A leucine on a short helix, with several arginines nearby, marks the binding site on the small CPxCG-related zinc finger protein. The binder is a 94-residue miniprotein that lays its β-strands across this surface. All structures and effects on binding described here are computed, and none has been tested at the bench.

Target sequence: MACSLCRSEQLAFPVPDVAREHLPDDRPGAALCTRCLAVEPVDDPPPERPVFSGSIPGFPDGEAGAIVACLFALVDSLALYRAEISALASEAERRGVDVLLLVDRLASTDGVEPYFDVSRRSRQLAQLLYE

Starting binder: DEEIIEKLVEKLLEKFKGEYDSAEKMAEDIKEEVKKFIEEPTFRVVQQGDLEVFLYVYQDGEPLLVVTLVKNDEGKWSLDEIDVPFGLKNYPNN

Folding the sequences together gives this model.
Amino acid sequence: MACSLCRSEQLAFPVPDVAREHLPDDRPGAALCTRCLAVEPVDDPPPERPVFSGSIPGFPDGEAGAIVACLFALVDSLALYRAEISALASEAERRGVDVLLLVDRLASTDGVEPYFDVSRRSRQLAQLLYE
Amino acid sequence: DEEIIEKLVEKLLEKFKGEYDSAEKMAEDIKEEVKKFIEEPTFRVVQQGDLEVFLYVYQDGEPLLVVTLVKNDEGKWSLDEIDVPFGLKNYPNN
Repeated sequence: MACSLCRSEQLAFPVPDVAREHLPDDRPGAALCTRCLAVEPVDDPPPERPVFSGSIPGFPDGEAGAIVACLFALVDSLALYRAEISALASEAERRGVDVLLLVDRLASTDGVEPYFDVSRRSRQLAQLLYE
Repeated sequence: DEEIIEKLVEKLLEKFKGEYDSAEKMAEDIKEEVKKFIEEPTFRVVQQGDLEVFLYVYQDGEPLLVVTLVKNDEGKWSLDEIDVPFGLKNYPNN
């Protein structure tokens, strides 16, 4: 399965129930690009989550990873989805993931080149989450 | 509706390439342009920090788009980006 932006491998997963409330559509699944972190809707996701860290060094595994991936689906439109991003970040933090720190670490990871402007979105996230 | 939003976005990006001394004045001019494309729009302006202003555009209580204005090092404001709801946003292709 290939990313529509950069043609790199994608990891498809079912959208967790806790994240579904905060997505602007009713996507049953999503696909996370292993290179650019772009996230696309998937109609027929696999029933089990992949091991995200196996393809993206340092990426959170389990439900936390799926929640973060859903957040990355919205982060490039942060102005439009401020409430949803904040809620997804809170769900990730309950599971031990600091989203702002993670974005910085991923941007410094070989083979990862985020589709969004890391400097800009990190600043916006910091203002949104920590005011 | 999607065609109208796309044409509006193109028009805003074309018309508002310049810099303004005031985000408030720039937002007012943008609102006037939106009114030419959208019937009975409503607006909300949000300042995020010192450097960003978001102009939200609604019709019938539904968000149509958000215009982001940014302040540069010279204290001037310019149009930075326009976001549309996920279902209206084109995914980039190669």

That leucine, target Leu80, meets binder Val66, Asp83 and Pro85, while binder Asp80 and Glu81 pair with target Arg120 and Arg121. Each trial alters the parent sequence, meaning the best binder so far, and is compared with it.

Trial 1 changes Tyr56 to Trp, Asp80 to Tyr, Glu81 to Trp and Asn94 to Phe, and predicted binding is reduced. The variant cannot be placed reliably on the target. Removing both acids that pair with target Arg120 and Arg121 is a plausible cause, though no substitution is tested alone.

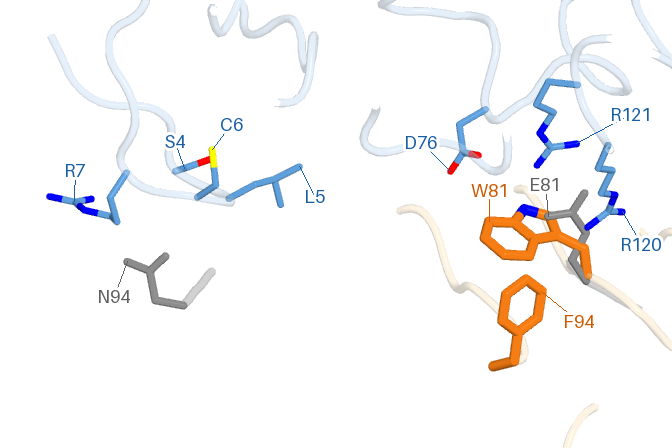
Asn94 to Phe and Glu81 to Trp are laid onto the parent's pose near target Ser4, Leu5, Arg120 and Arg121, with old side chains gray, new ones orange and target residues blue. Only one of the repeated predictions is pictured each time, with dashes for its possible hydrogen bonds; some don't hold up in repeat predictions, and the text doesn't count them.

Trial 2 combines Asp50 to Ser, Phe54 to Tyr, Asp83 to Gln and Pro85 to Ile, and computed binding goes up sharply. The binder shifts, and its backbone at Ser50 hydrogen-bonds to target Gln127 and Glu131, with binder Leu51 also bonding to Gln127. Binder Gln83 reaches the backbone of target Asp76, while Tyr54 and Ile85 keep their predecessors' partners. Shedding two negative charges near target acids may help. All four substitutions are carried forward.

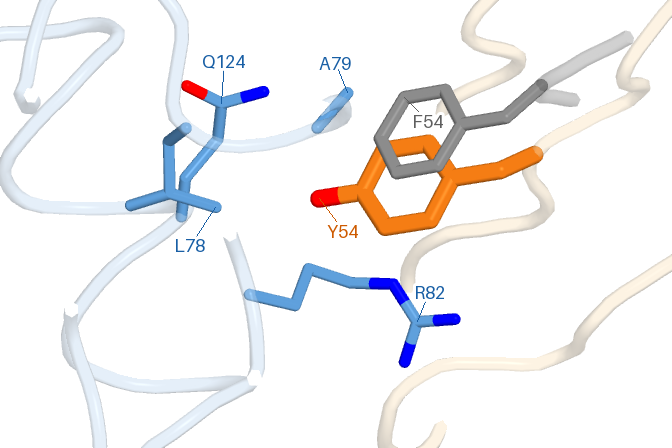
Phe54 to Tyr is shown beside target Leu78, Ala79, Arg82 and Gln124.

Trial 3, Leu51 to His with Val66 to Ile, is predicted to be severely damaging. In the parent sequence, Leu51 rests against target Gln127 and Val66 against target Ala79. The variant has no dependable pose, so the contacts cannot say which change matters.

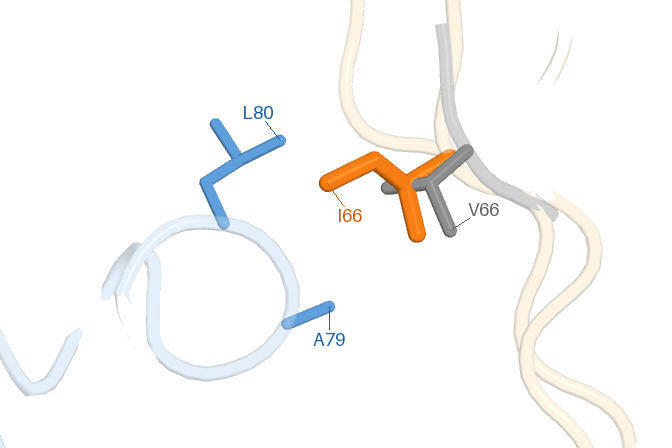
Val66 to Ile is overlaid on the parent's pose by target Ala79 and Leu80.

Trial 4 changes only Asn90 to Glu and is predicted to bind much worse. Asn90 hydrogen-bonds to both the backbone and side chain of target Asp76. No convincing pose emerges for the variant, but glutamate lacks the amide's hydrogen-bond donor and would probably be repelled by that aspartate.

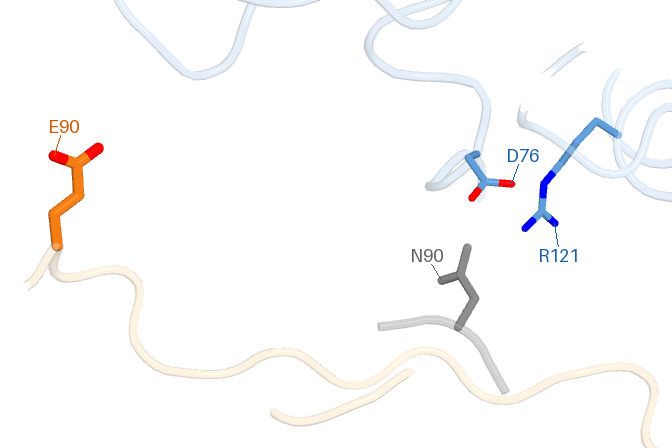
Asn90 to Glu is placed on the parent's pose near target Asp76 and Arg121.

In trial 5, Glu52 to Tyr and Pro63 to Leu are predicted to strengthen binding. On the second strand, Tyr52 gives up a salt bridge to target Arg123 and lies against Arg123, Gln124 and Gln127; a broad ring may cover this helical face better. Binder Leu63 only grazes target Leu80, and binder Gln83 gains a hydrogen bond to target Ser77. Both substitutions join the parent sequence, their separate contributions unresolved.

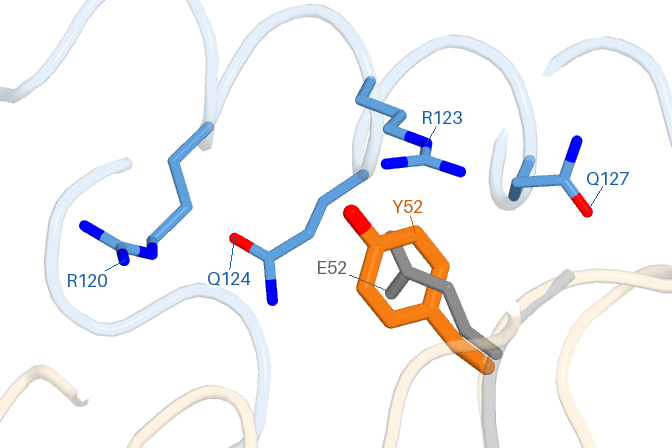
Glu52 to Tyr appears with target Arg120, Arg123, Gln124 and Gln127.

Trial 6 makes Ser50 to Arg, Glu81 to Asp, Pro92 to Asp and Asn93 to Trp, and computed binding goes down steeply. Arg50 pairs with target Glu131, and Trp93 finds a broad patch around target Leu23, Asp25 and Val39. However, the binder moves, losing the hydrogen bonds from its Gln48 to target Arg82 and from its Asn90 to target Asp76. The new surface apparently cannot make up for them.

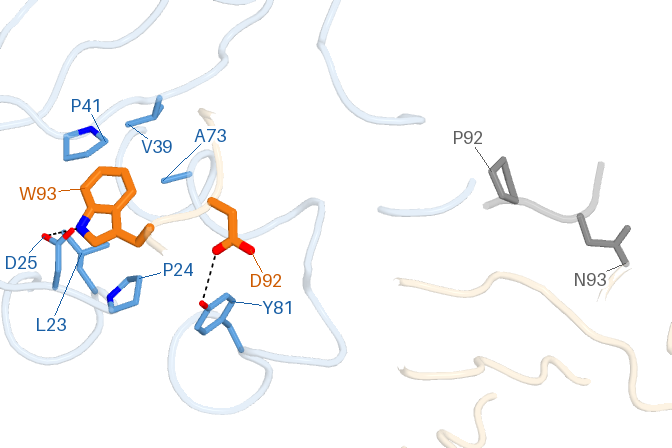
Asn93 to Trp and Pro92 to Asp are shown near target Leu23, Asp25, Val39 and Tyr81, with the old binder laid onto the new pose.

Trial 7, Gly49 to Tyr, is predicted to weaken binding greatly. The tyrosine makes fuller contact with target Gln127 and Glu131, but its loop neighbors suffer: Ser50 loses its backbone bond to target Glu131, and Leu51 leaves target Arg123. Glycine may permit a loop shape that larger residues disturb.

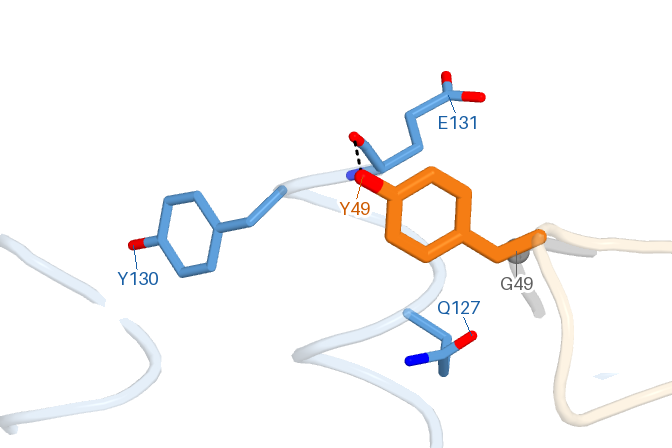
Gly49 to Tyr is drawn with target Gln127, Tyr130 and Glu131.

Trial 8 changes Gln83 to Val, and predicted binding is essentially unchanged. Valine, on the fourth strand, loses the hydrogen bond to target Ser77 but still touches target Leu80, suggesting that this bond is dispensable. The parent sequence keeps Gln83.

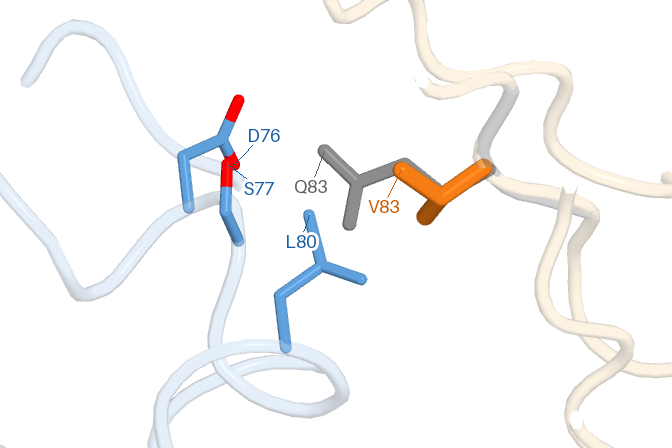
Gln83 to Val is shown by target Asp76, Ser77 and Leu80.

With Gln48 to Tyr and Gly49 to Ala, trial 9 is predicted to bind far worse. Tyr48 leans on target Arg82 without the glutamine's hydrogen bond, and binder Ser50 and Leu51 both lose their backbone bonds to target Gln127. A disturbed loop again seems likely, despite new hydrogen bonds elsewhere.

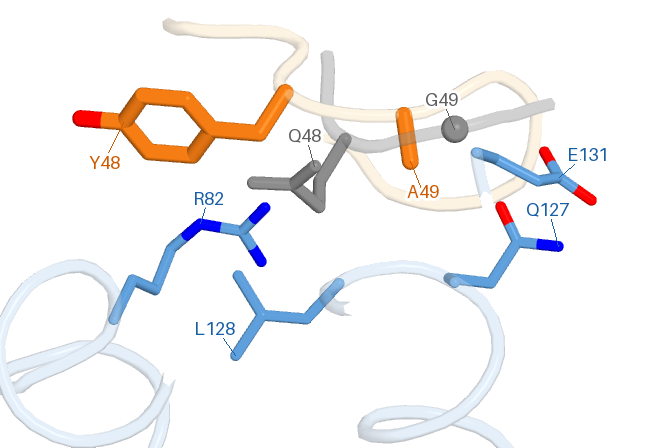
Gln48 to Tyr and Gly49 to Ala appear with target Arg82, Gln127, Leu128 and Glu131.

Trial 10 brings Thr68 to Ser, Lys71 to Gln, Pro92 to Lys and Asn94 to Arg, and computed binding goes down. Lys92 puts a positive charge beside target Arg120 and Arg121, while binder positions 71 and 94 lose hydrogen bonds to target Arg123 and Arg120, respectively. Repulsion and lost bonds could both contribute.

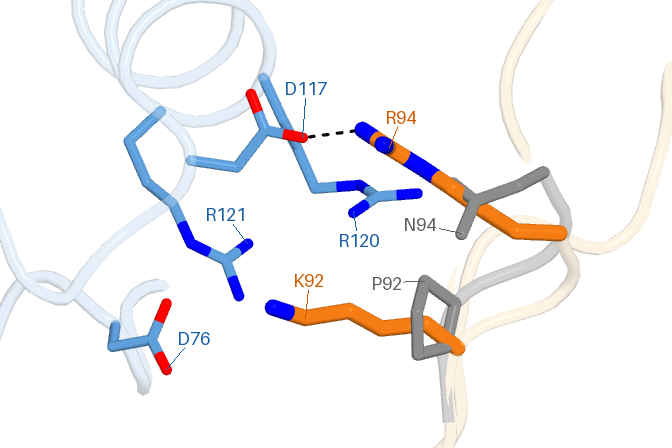
Pro92 to Lys and Asn94 to Arg are drawn near target Asp76, Asp117, Arg120 and Arg121.

In trial 11, Leu63 to Tyr, Gln83 to Leu, Ile85 to Val and Leu88 to Val are together predicted to be damaging. All four original residues border target Leu80. Leu83 and Val85 stay against it, but Tyr63 and Val88 no longer reach it. Thinner cover may matter, as may the lost hydrogen bond between binder Gln48 and target Arg82.

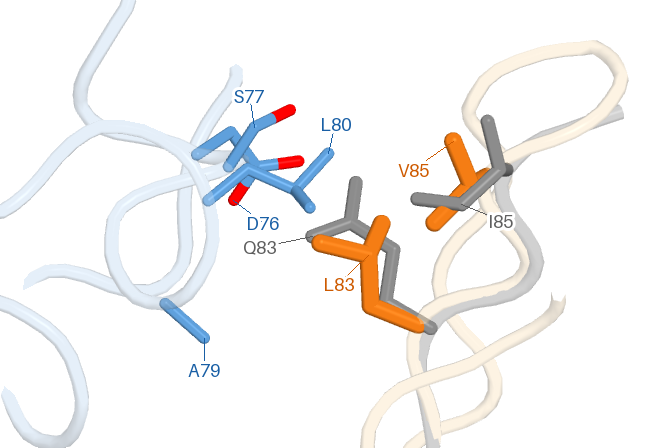
Gln83 to Leu and Ile85 to Val are shown with target Asp76, Ser77, Ala79 and Leu80.

Trial 12 changes Gly49 to Ala, Leu51 to Glu, Tyr56 to Phe and Leu63 to Val, and predicted binding is greatly reduced. Glu51 gains a salt bridge to target Arg123, but Phe56 lacks the hydroxyl that bonds to target Arg82 and the Ala79 backbone. Binder Gln48 and Ser50 also lose bonds to target Arg82 and Gln127, and these losses seem to outweigh the new charge pair.

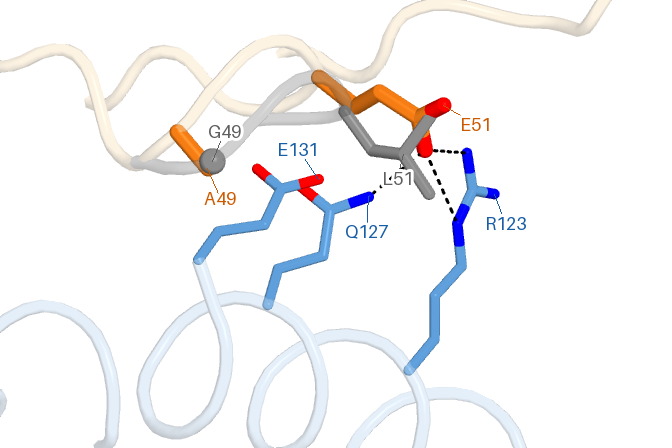
Leu51 to Glu and Gly49 to Ala appear beside target Arg123, Gln127 and Glu131.

Trial 13, Pro92 to Thr, is predicted to be tolerated, with no clear gain. Threonine sits more closely against target Arg120, but this contact near the binder's C-terminus appears to add little. Pro92 stays.

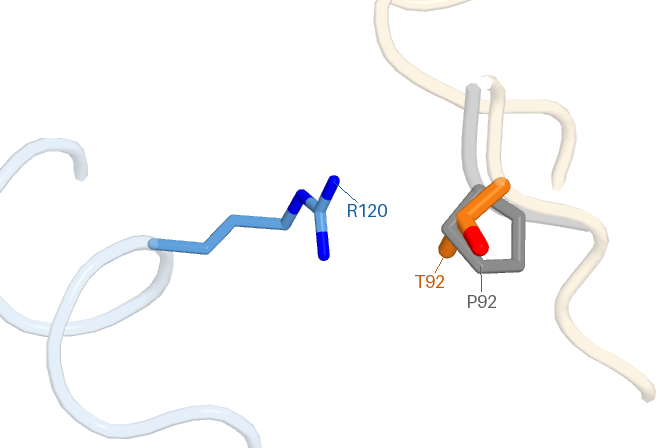
Pro92 to Thr is shown next to target Arg120.

Trial 14 combines Gln48 to Asp, Ser50 to Tyr, Leu51 to Glu and Asp80 to Val, and is predicted to weaken binding substantially. Asp48 and Glu51 form salt bridges with target Arg82 and Arg123, but Val80 forfeits the one with target Arg120. Binder Tyr56, Gln83 and Asn90 also lose hydrogen bonds. Matching charges seems insufficient when the surrounding network loosens.

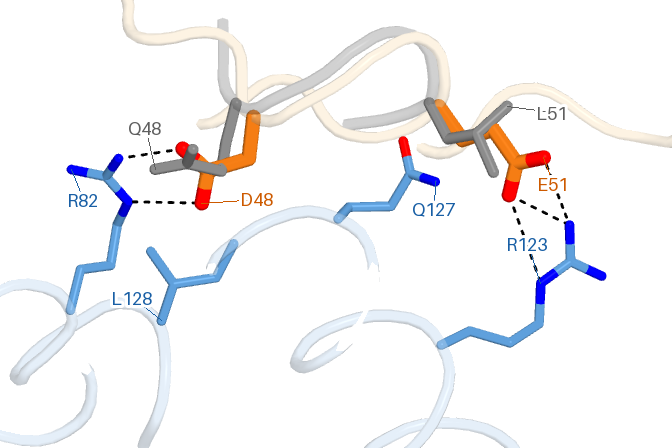
Gln48 to Asp and Leu51 to Glu are drawn with target Arg82, Arg123, Gln127 and Leu128.

Trial 15, Ile85 to Pro, is predicted to be advantageous, and the starting residue returns to the parent sequence. Both side chains touch target Leu80, and elsewhere contacts are only lost, so they do not explain the gain. Proline may stiffen this loop in a useful shape. The improvement in trial 2 therefore probably arises among its other substitutions.

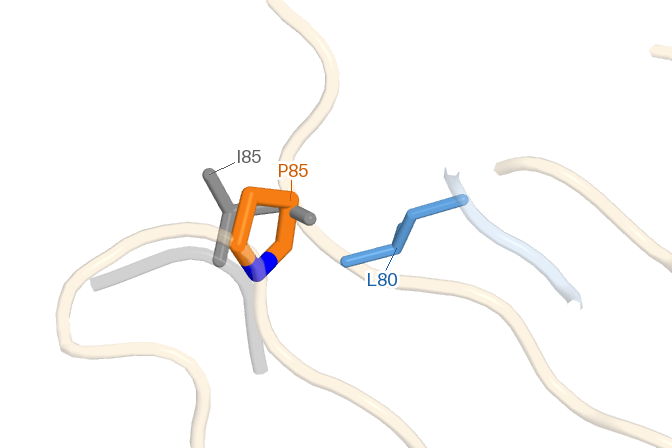
Ile85 to Pro is shown against target Leu80.

Trial 16 makes Tyr52 to Leu, Val66 to Leu, Glu81 to Asp and Pro92 to Ala, and computed binding goes down sharply. Asp81 keeps the salt bridge to target Arg121, but Leu52 falls short of target Arg123. Binder Pro85 leaves target Leu80, and binder Asn90 loses its bond to the target Asp76 backbone, so the cost may be spread across the interface.

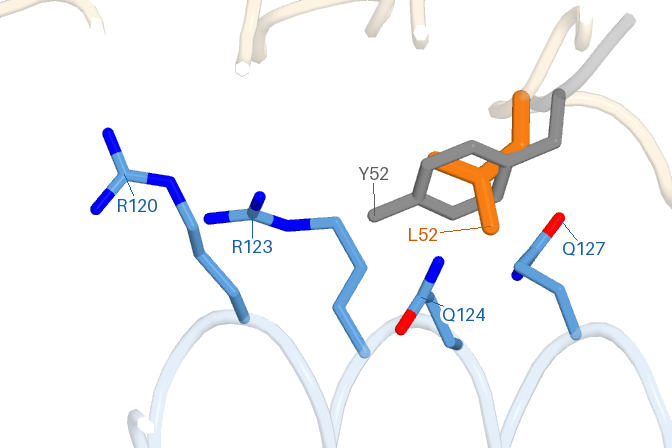
Tyr52 to Leu appears with target Arg120, Arg123, Gln124 and Gln127.

Trial 17 tests Gln48 to Tyr alone, and the variant is predicted to bind worse. Tyrosine keeps both the hydrogen bond to target Arg82 and the contact with target Leu128, leaving no evident explanation in the contacts. The result does suggest that this substitution contributes to the loss in trial 9.

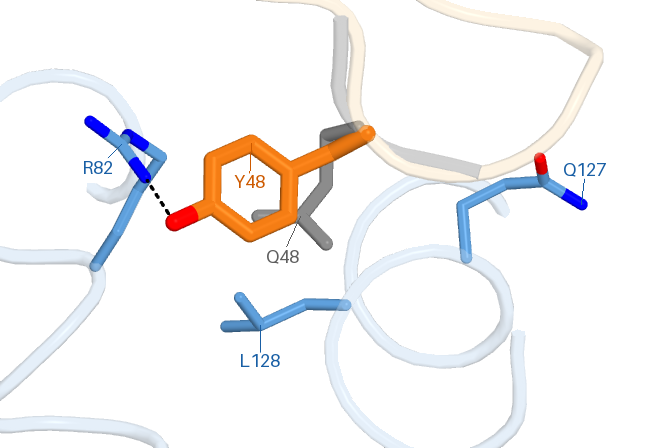
Gln48 to Tyr is drawn beside target Arg82, Gln127 and Leu128.

In trial 18, Tyr52 to Thr, Val66 to Leu, Glu81 to Gln and Gln83 to Ser are predicted to be highly damaging. The modeled complex is too uncertain to interpret. Losing the ring that covers target Arg123, Gln124 and Gln127, along with the charge that pairs with target Arg121, could account for it.

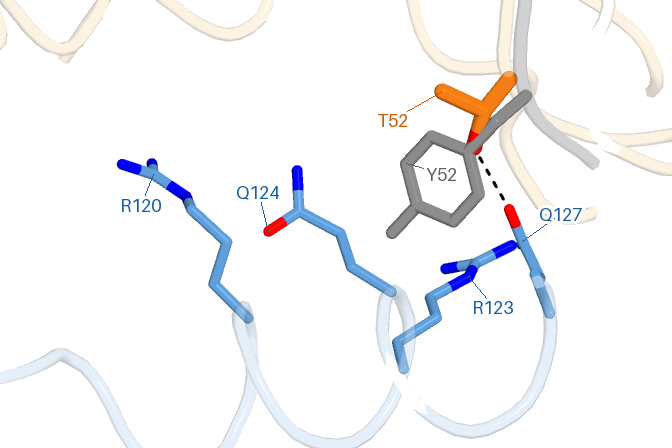
Tyr52 to Thr is shown with target Arg120, Arg123, Gln124 and Gln127.

Trial 19 changes Val46 to Asp and Asn94 to Gln, leaving predicted binding about the same. On the first strand, Asp46 replaces nonpolar contact with target Arg82 by a salt bridge, while Gln94 loses a glancing contact with target Arg120. The cost of stripping water from the charges may offset their attraction. Neither substitution is kept.

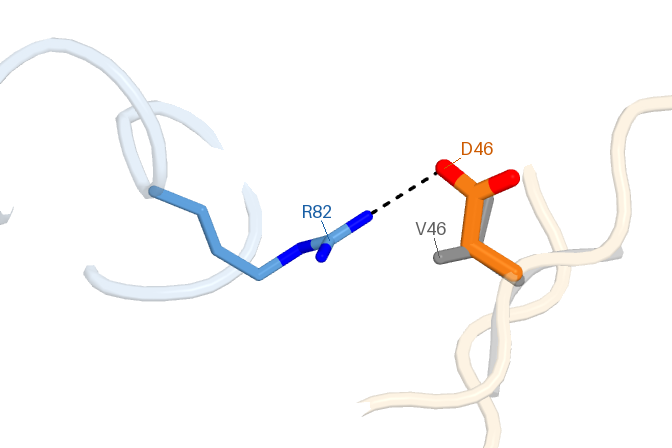
Val46 to Asp appears next to target Arg82.

The best design overall comes from trial 15 and is predicted to bind far better than the start, with a confidently modeled interface. It carries Asp50 to Ser, Glu52 to Tyr, Phe54 to Tyr, Pro63 to Leu and Asp83 to Gln.

Final binder: DEEIIEKLVEKLLEKFKGEYDSAEKMAEDIKEEVKKFIEEPTFRVVQQGSLYVYLYVYQDGELLLVVTLVKNDEGKWSLDEIQVPFGLKNYPNN

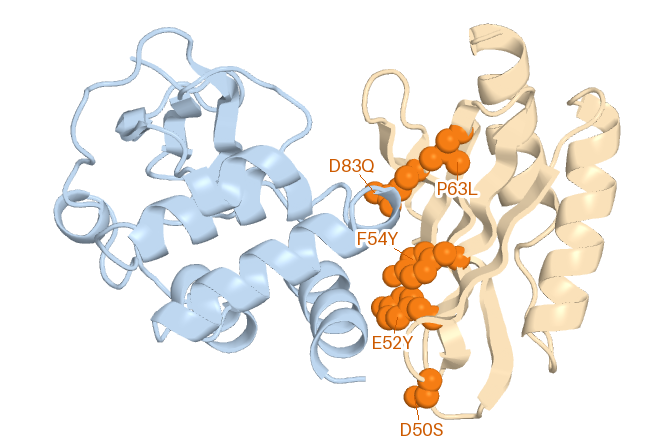
The whole final complex shows the target in pale blue and the binder in pale orange, with side chains that differ from the start as orange spheres.

Against this target, the predictions favor a binder that covers the helix from Arg123 to Gln127 with an aromatic ring at position 52, and offers target Gln127 backbone hydrogen bonds from a Gly49, Ser50, Leu51 loop. Around target Ala79 and Arg82, they favor binder Gln48, Tyr54 and Tyr56, which combine packing with hydrogen bonding, with the compact Val66 beside them. Target Leu80 is better served by proline than isoleucine at binder position 85. Target Asp76 suits neutral hydrogen-bond donors, most clearly binder Asn90, whereas position 83 also tolerates valine. Acids at binder positions 80 and 81 match target Arg120 and Arg121, though no trial isolates their value.

The predictions disfavor tyrosine at binder positions 48 and 49, glutamate at 90 and, less certainly, a positive charge at 92. Extra salt bridges or buried surface bring no predicted benefit in these variants when the hydrogen bonds to target Asp76, Arg82 or Gln127 are lost along the way.